User: What chemical problem does this site pose for a minibinder?

Advisor: The site is largely nonpolar, so a binder must cover exposed hydrocarbon closely without stranding polar groups away from water. It spans helical and loop residues of the target, a response regulator containing a CheY-like receiver, from Microcella. All structures and outcomes here come from computation, not experiment.

User: These are the sequences.

Target: MAAPDRPATVVVADDDDLVRTVLRMALSSMSLTVREAADSRALAAAVDDGAVDLTILDISIPGPGLAANVALVREAAPDARILILSGDTEVPASEAPLIDDFARKPIDLDELRSRVSHLLGTPSASTP

Starting binder: RPPPPPPFYFVEADDVEDSEEALRRYARRLAETFALYLPEPGATVTLFVRTKNGRAVTARATKQ

Predicted starting complex, target first:
């Protein structure tokens, strides 16, 4: 018997409790394991707590800043995808090649689910 | 083709103070925040929010 599909693990990192809840609720239809983080310390713990497939990271989450948070995720979960969400702050050009996707908040929740599905379904290797 | 039905969500509010007033305020704010993420002005969302102790409220919000 093939192993059961393991739910992908998504970390949602945003200091706004209500926004974080909206994002978790939007993802609830997708058969995912969702971990939440309200700051960079909680983000570090969440990405260290086992396999992570995607991190949805608020650009302004309290802590050492975007570059340090991206590095933290890359170190703990090098194969995880990173989606940056931002209200007004742009991703600096130096960071753009280090992330997988970027979107403005508020984002249409159908669009969010589409981006998450794409990021989680992107093949790591092409067809043989 | 018919549009999808308005969003409708069940929410477990385990971190909210266990009082009716606190739960109603949380649910209203959550629905209003959720409405920002709806696709167009005039769209609505309805939330059924409950605690593990069985207290429950409904909140609805419309995207402005």
């Amino acid at each position: 018997m093939a192993a059961p599909d393991r739910p992908a693990t998504v970390v949602v990192a945003d200091d706004d409790d209500l926004v974080r809840t909206v994002l978790r609720m939007a993802l609830s239809s997708m058969s995912l394991t969702v971990r939440e983080a309200a700051d960079s310390r909680a983000l570090a713990a969440a990405v260290d707590d086992g396999a992570v497939d995607l991190t949805i990271l608020d650009i302004s989450i309290p802590g050492p800043g975007l570059a340090a948070n991206v590095a933290l995720v890359r170190e703990a979960a090098p194969d995880a995808r990173i989606l940056i969400l931002s209200g007004d702050t742009e991703v600096p050009a130096s960071e753009a090649p280090l992330i997988d996707d970027f979107a403005r908040k508020p984002i249409d929740l159908d669009e969010l689910r589409s981006r998450v599905s794409h990021l989680l379904g992107t093949p790591s290797a092409s067809t043989p | 083709r018919p549009p999808p039905p308005p969003p409708f969500y069940f929410v477990e509010a385990d971190d909210v103070e266990d009082s009716e007033e606190a739960l109603r305020r949380y649910a209203r704010r959550l629905a209003e925040t959720f409405a920002l993420y709806l696709p167009e002005p005039g769209a609505t969302v309805t939330l059924f929010v409950r605690t593990k102790n069985g207290r429950a409220v409904t909140a609805r919000a419309t995207k402005q």

Where do they meet?

Advisor: The binder's first helix lays Y26, R29, L30, T33 and F34 along the target's helical L18, V19, T21, V22 and M25. Binder L36 and Y37 reach the target's loop at P106, and F34 and Y37 touch target L109. From the binder's first strand, Y9 and V11 meet target M25. This design is the initial template, the best so far, against which each round is judged.

User: What does Y to S at position 26 do?

Advisor: It is expected to hurt greatly. Binder Y26 rests against target L18, and the variant has no dependable docked structure. Serine is probably too small and polar to cover that leucine as the ring does.

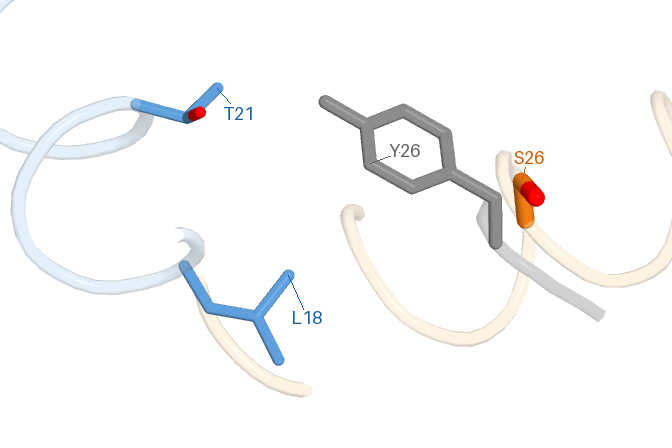
Y to S at position 26 near target L18 and T21, with the old side chain gray, the new one orange and target residues blue. Throughout, dashed lines are the polar contacts of just the one model drawn; the text goes by what most predictions agree on, which may be fewer bonds.

User: And R to F at position 29?

Advisor: This is predicted to destabilize the complex severely. Binder R29 also lies against target L18, and with phenylalanine the binder's placement becomes uncertain. Arginine may suit this spot because its flexible stem can cover leucine while its charge stays in water.

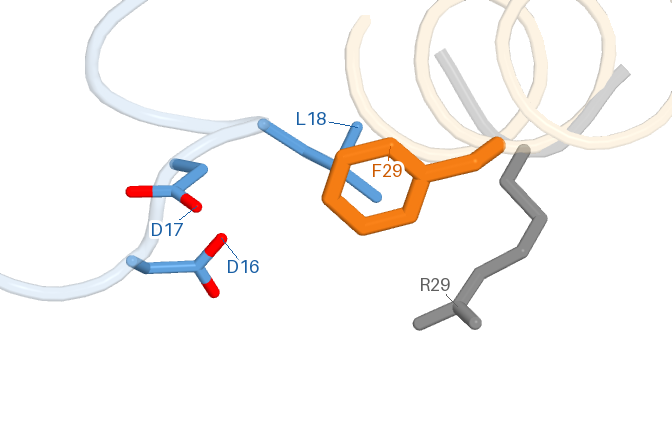
R to F at position 29, overlaid on the template's pose, near target D16, D17 and L18.

User: What about F to A at position 10?

Advisor: That is expected to help, and A10 enters the template. Neither side chain at this strand position keeps a steady hold on the target, so direct contacts don't explain the gain. The effect may lie in how the binder's own fold settles.

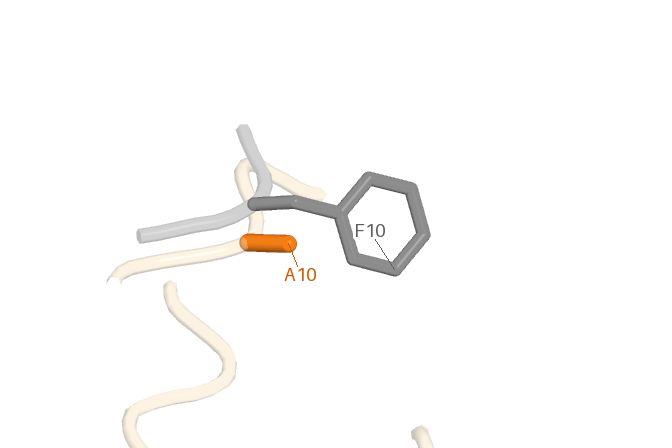
F to A at position 10, with no target residue close enough to draw.

User: How does Y to S at position 37 fare?

Advisor: It is predicted to destabilize the complex strongly. Binder Y37 touches target V22, P106, I107 and L109, and forms a backbone-to-backbone hydrogen bond with L109. Serine retains that bond and the L109 contact, and adds a hydrogen bond to the backbone of I107, but gives up the packing against V22, P106 and I107. The extra bond apparently cannot repay the lost ring.

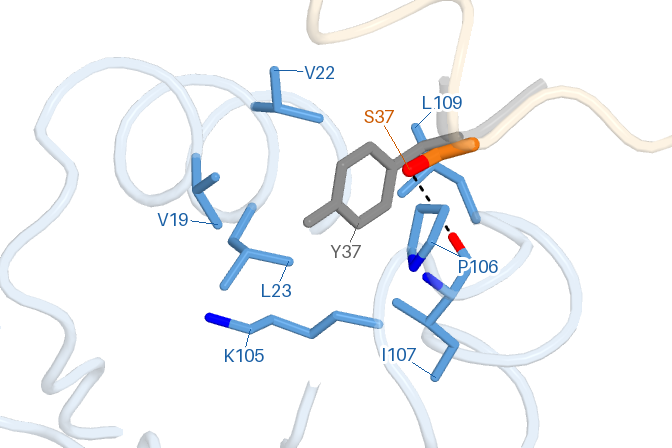
Y to S at position 37 among target V22, P106, I107 and L109.

User: Suppose we combine L to V at position 30, F to Y at position 34 and Y to K at position 37.

Advisor: Together they are expected to hurt badly, leaving no reliable binding arrangement. In the template, binder L30 covers target L18, T21 and M25, while F34 covers V22, M25 and L109. Valine shortens the reach, tyrosine adds a hydroxyl, and lysine brings charge to Y37's nonpolar surroundings. Their effects cannot be separated here.

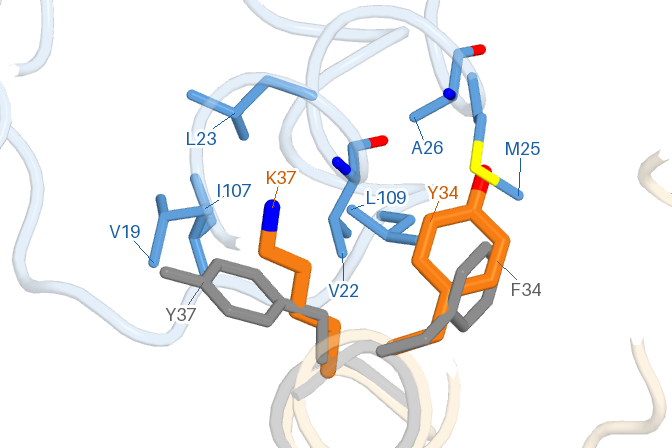
Y to K at position 37 and F to Y at position 34, overlaid on the template's pose, near target V22, M25, I107 and L109.

User: What of Y to F at position 9, T to F at position 33 and P to R at position 41?

Advisor: The set is predicted to destabilize the complex sharply, and the docking is unresolved. Binder Y9 meets target M25, while P41, in a loop, has no lasting target contact. Binder T33 sits against target L18, V19 and V22, where a ring might be too bulky, though this round cannot single it out.

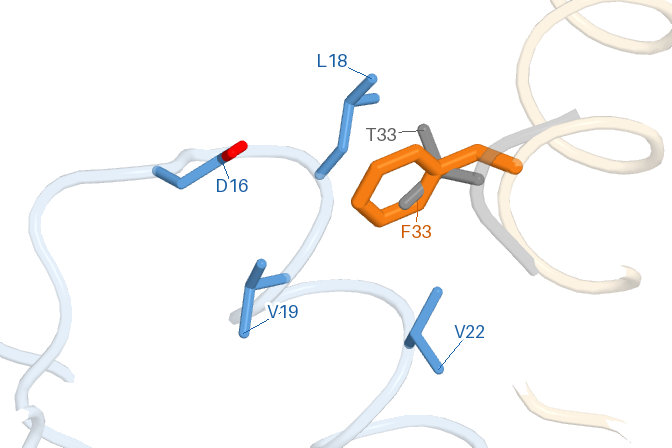
T to F at position 33 near target L18, V19 and V22.

User: Take L to I at position 30, F to Y at position 34 and L to R at position 36.

Advisor: These are expected to hurt considerably. Binder I30 keeps target T21 but loses L18 and M25. R36 only grazes target V19 and P106, where leucine sat against P106. Y34 keeps all of phenylalanine's partners, so the thinner coverage at 30 and 36 is the likelier cause.

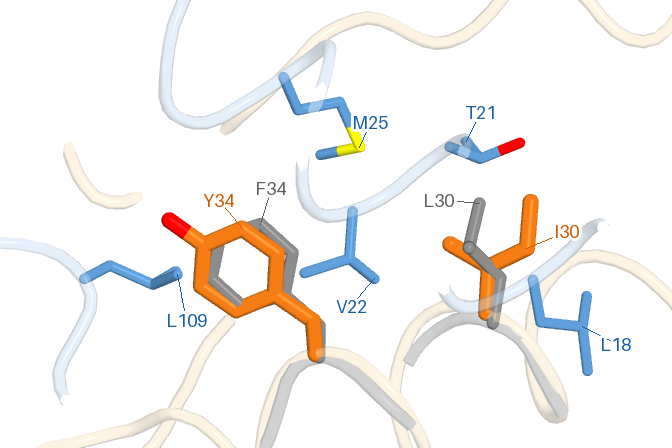
L to I at position 30 and F to Y at position 34 near target L18, T21, V22, M25 and L109.

User: And Y to L at position 9, L to Y at position 30 and L to K at position 47?

Advisor: A large destabilization is predicted. Binder L9 only brushes target M25, Y30 trades L18 and M25 for V22 while keeping T21, and K47, in the second strand, loses leucine's faint touch on M25. Binder V11 gains target T21, but F34 also loses M25. Uncovering that methionine from several sides plausibly contributes.

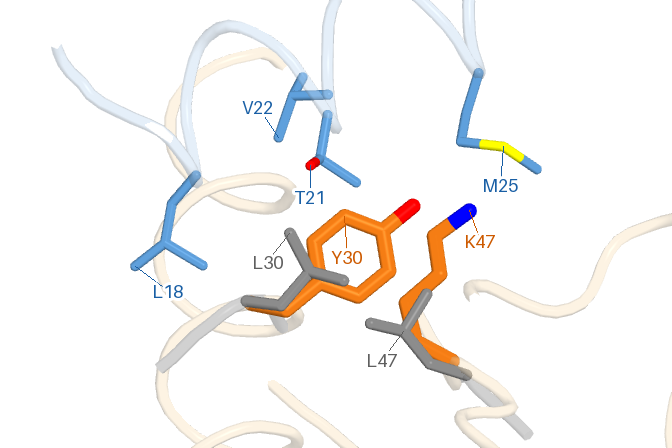
L to Y at position 30 and L to K at position 47 near target L18, T21, V22 and M25.

User: What happens with Y to R at position 37?

Advisor: It is expected to hurt a great deal, and no trustworthy complex emerges. Arginine is long, but it sets a charge where the ring meets target V22, P106, I107 and L109. Length alone seems not to replace that ring's fit.

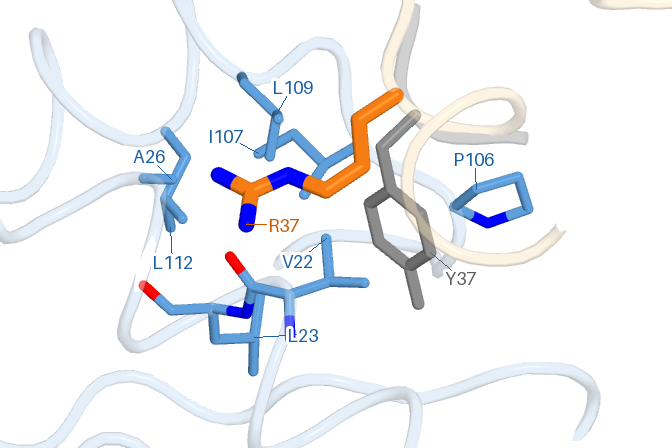
Y to R at position 37, overlaid on the template's pose, near target V22, P106, I107 and L109.

User: How about L to T at position 30?

Advisor: This replacement is predicted to destabilize the complex heavily. Binder L30 spans target L18, T21 and M25, whereas the threonine variant cannot be placed with confidence. Being shorter, more polar and branched near the backbone, threonine probably fits that surface poorly and may also weaken the helix.

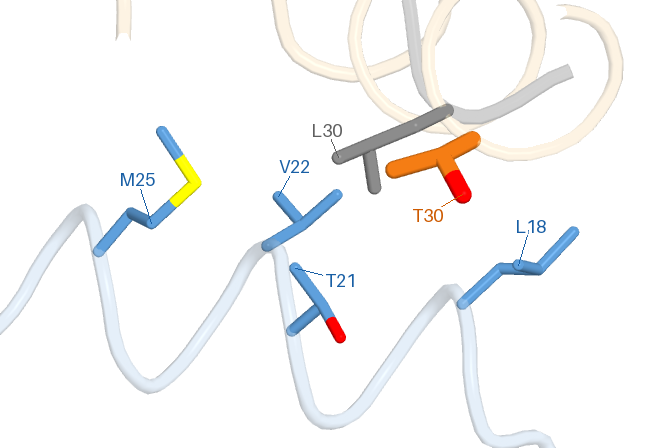
L to T at position 30 near target L18, T21, V22 and M25.

User: Consider R to N at position 1, S to T at position 19 and F to Y at position 34.

Advisor: The combination is predicted to stabilize the complex, and all three join A10 in the template. Binder positions 1 and 19 lie in loops and make no consistent target contact before or after. Y34 meets target V22, M25 and L109, just as phenylalanine does. These contacts don't explain the gain, and no one replacement can claim it.

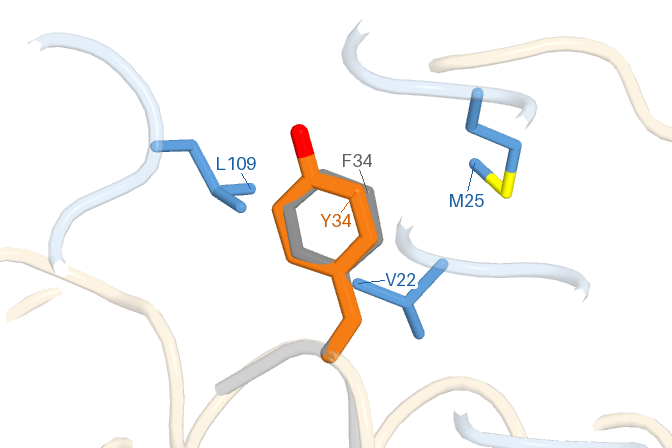
F to Y at position 34 beside target V22, M25 and L109.

User: From there, what do Y to W at position 9, R to I at position 29 and T to E at position 33 do?

Advisor: They are expected to hurt severely, with no well-defined docking. Tryptophan enlarges the ring beside target M25, isoleucine removes arginine's long reach at L18, and glutamate brings charge against L18, V19 and V22. Any of these could be responsible.

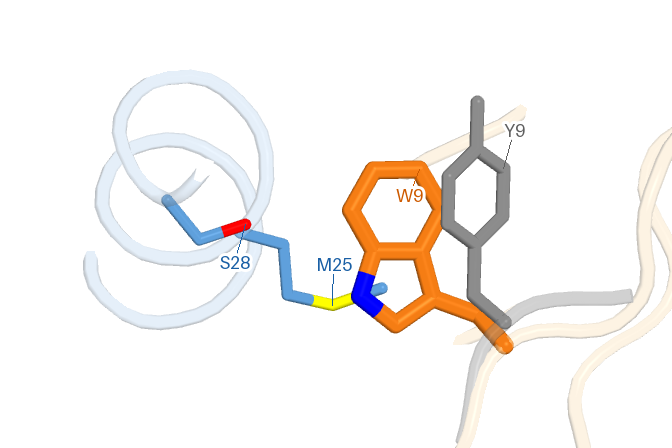
Y to W at position 9, overlaid on the template's pose, near target M25 and S28.

User: And T to Y at position 33, Y to F at position 34 and Q to R at position 64?

Advisor: A major destabilization is predicted, and the binder's position is uncertain. F34 already works in earlier templates, and the terminal Q64 has no regular target partner. Suspicion therefore falls on Y33, which may crowd target L18, V19 and V22.

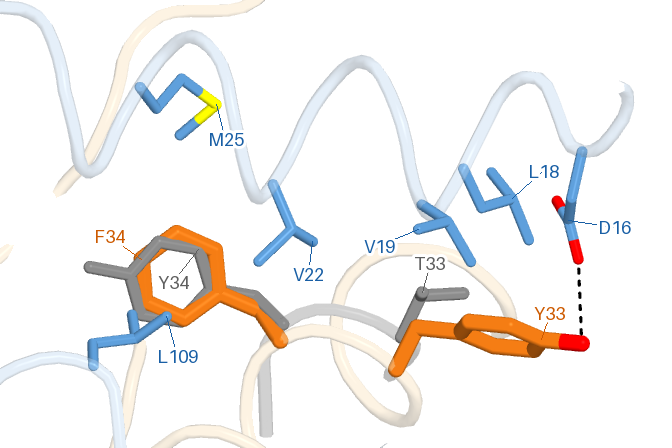
T to Y at position 33 and Y to F at position 34 near target L18, V19, V22, M25 and L109.

User: What does Y to D at position 34 do?

Advisor: It is expected to hurt greatly, yielding no credible bound structure. The binder's ring bridges target V22, M25 and L109. Aspartate is probably too short for that span, and its charge is costly to bury among nonpolar side chains.

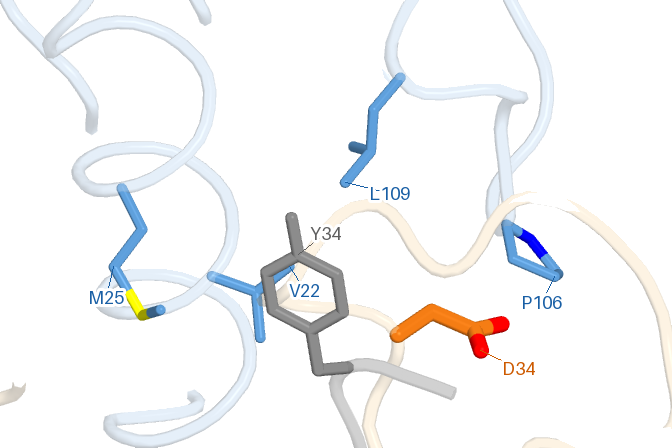
Y to D at position 34, overlaid on the template's pose, near target V22, M25 and L109.

User: What about L to M at position 30, Y to V at position 34 and L to Y at position 36?

Advisor: These are predicted to destabilize the complex profoundly, and the docking is unreliable. In this template, binder L30 meets target L18 and T21, Y34 meets V22, M25 and L109, and L36 meets P106. All three replacements offer nonpolar surface, which suggests that shape matters too.

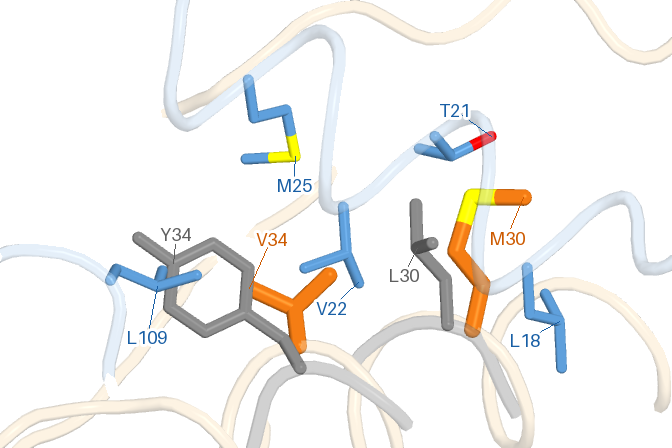
Y to V at position 34 and L to M at position 30 near target L18, T21, V22, M25 and L109.

User: Suppose we make L to W at position 36, Y to V at position 37 and L to I at position 47.

Advisor: The trio is expected to hurt badly, with no settled placement. Tryptophan adds bulk at target P106, valine removes the ring spanning V22 and the loop, and isoleucine alters a marginal contact with M25. Earlier single replacements make position 37 a suspect, without isolating it here.

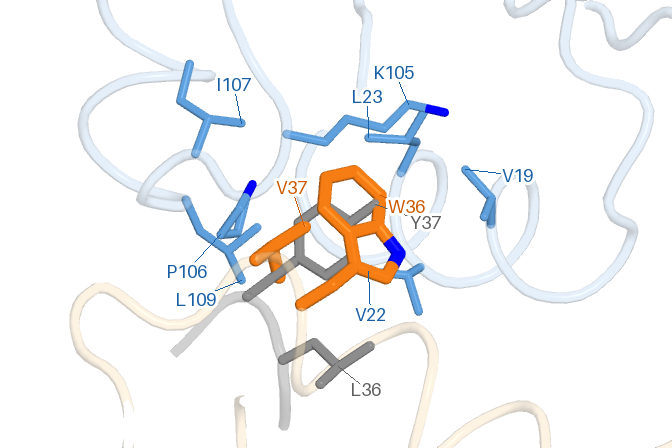
Y to V at position 37 and L to W at position 36 near target V22, P106, I107 and L109.

User: And Y to F at position 9, L to N at position 30 and Y to W at position 37?

Advisor: They are predicted to destabilize the complex strongly, giving no dependable structure. Phenylalanine drops a hydroxyl from the ring at target M25, asparagine puts a polar amide against L18 and T21, and tryptophan enlarges the ring at P106 and I107. Since N30 could account for the loss, tryptophan's own effect stays unknown.

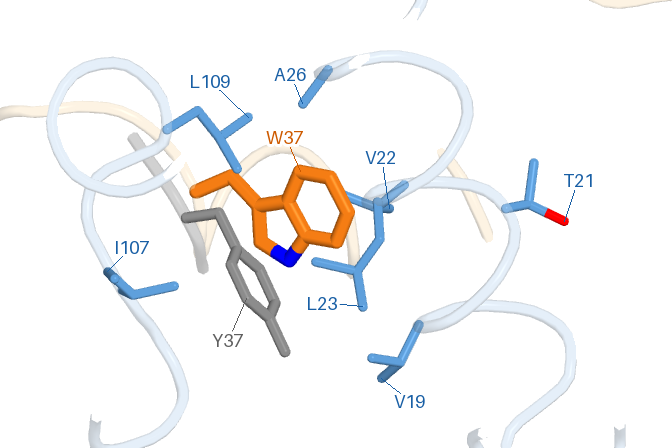
Y to W at position 37, overlaid on the template's pose, near target V22, I107 and L109.

User: Which design is best overall?

Advisor: The template carrying N1, A10, T19 and Y34 is predicted to be far better than the start, with a confidently modelled interface.

Final binder: NPPPPPPFYAVEADDVEDTEEALRRYARRLAETYALYLPEPGATVTLFVRTKNGRAVTARATKQ

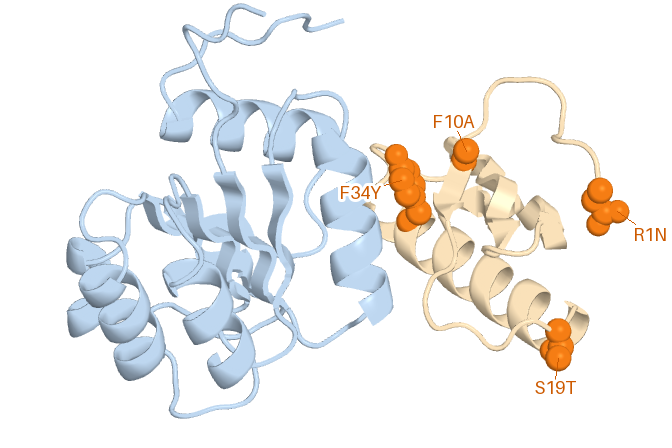
The whole final complex, with the target pale blue, the binder pale orange and side chains that differ from the start as orange spheres.

User: So what does this target want from a binder?

Advisor: The predictions favor a helix whose side chains closely fit the nonpolar patch. On the binder, that means Y26 and R29 at target L18, L30 across L18 and T21, tyrosine or phenylalanine at 34 over V22, M25 and L109, and Y37 linking V22 to P106, I107 and L109. Compact T33, L36 at target P106, and Y9 and V11 at M25 complete the interface, though V11 is untested and the others change only in combinations.

The predictions disfavor small polar residues at 26, 30 and 37, charge at 34 and 37, phenylalanine at 29 and, less certainly, bulk at 33. They favor preserving this contact face while exploring positions away from it, such as 10, where alanine is expected to help.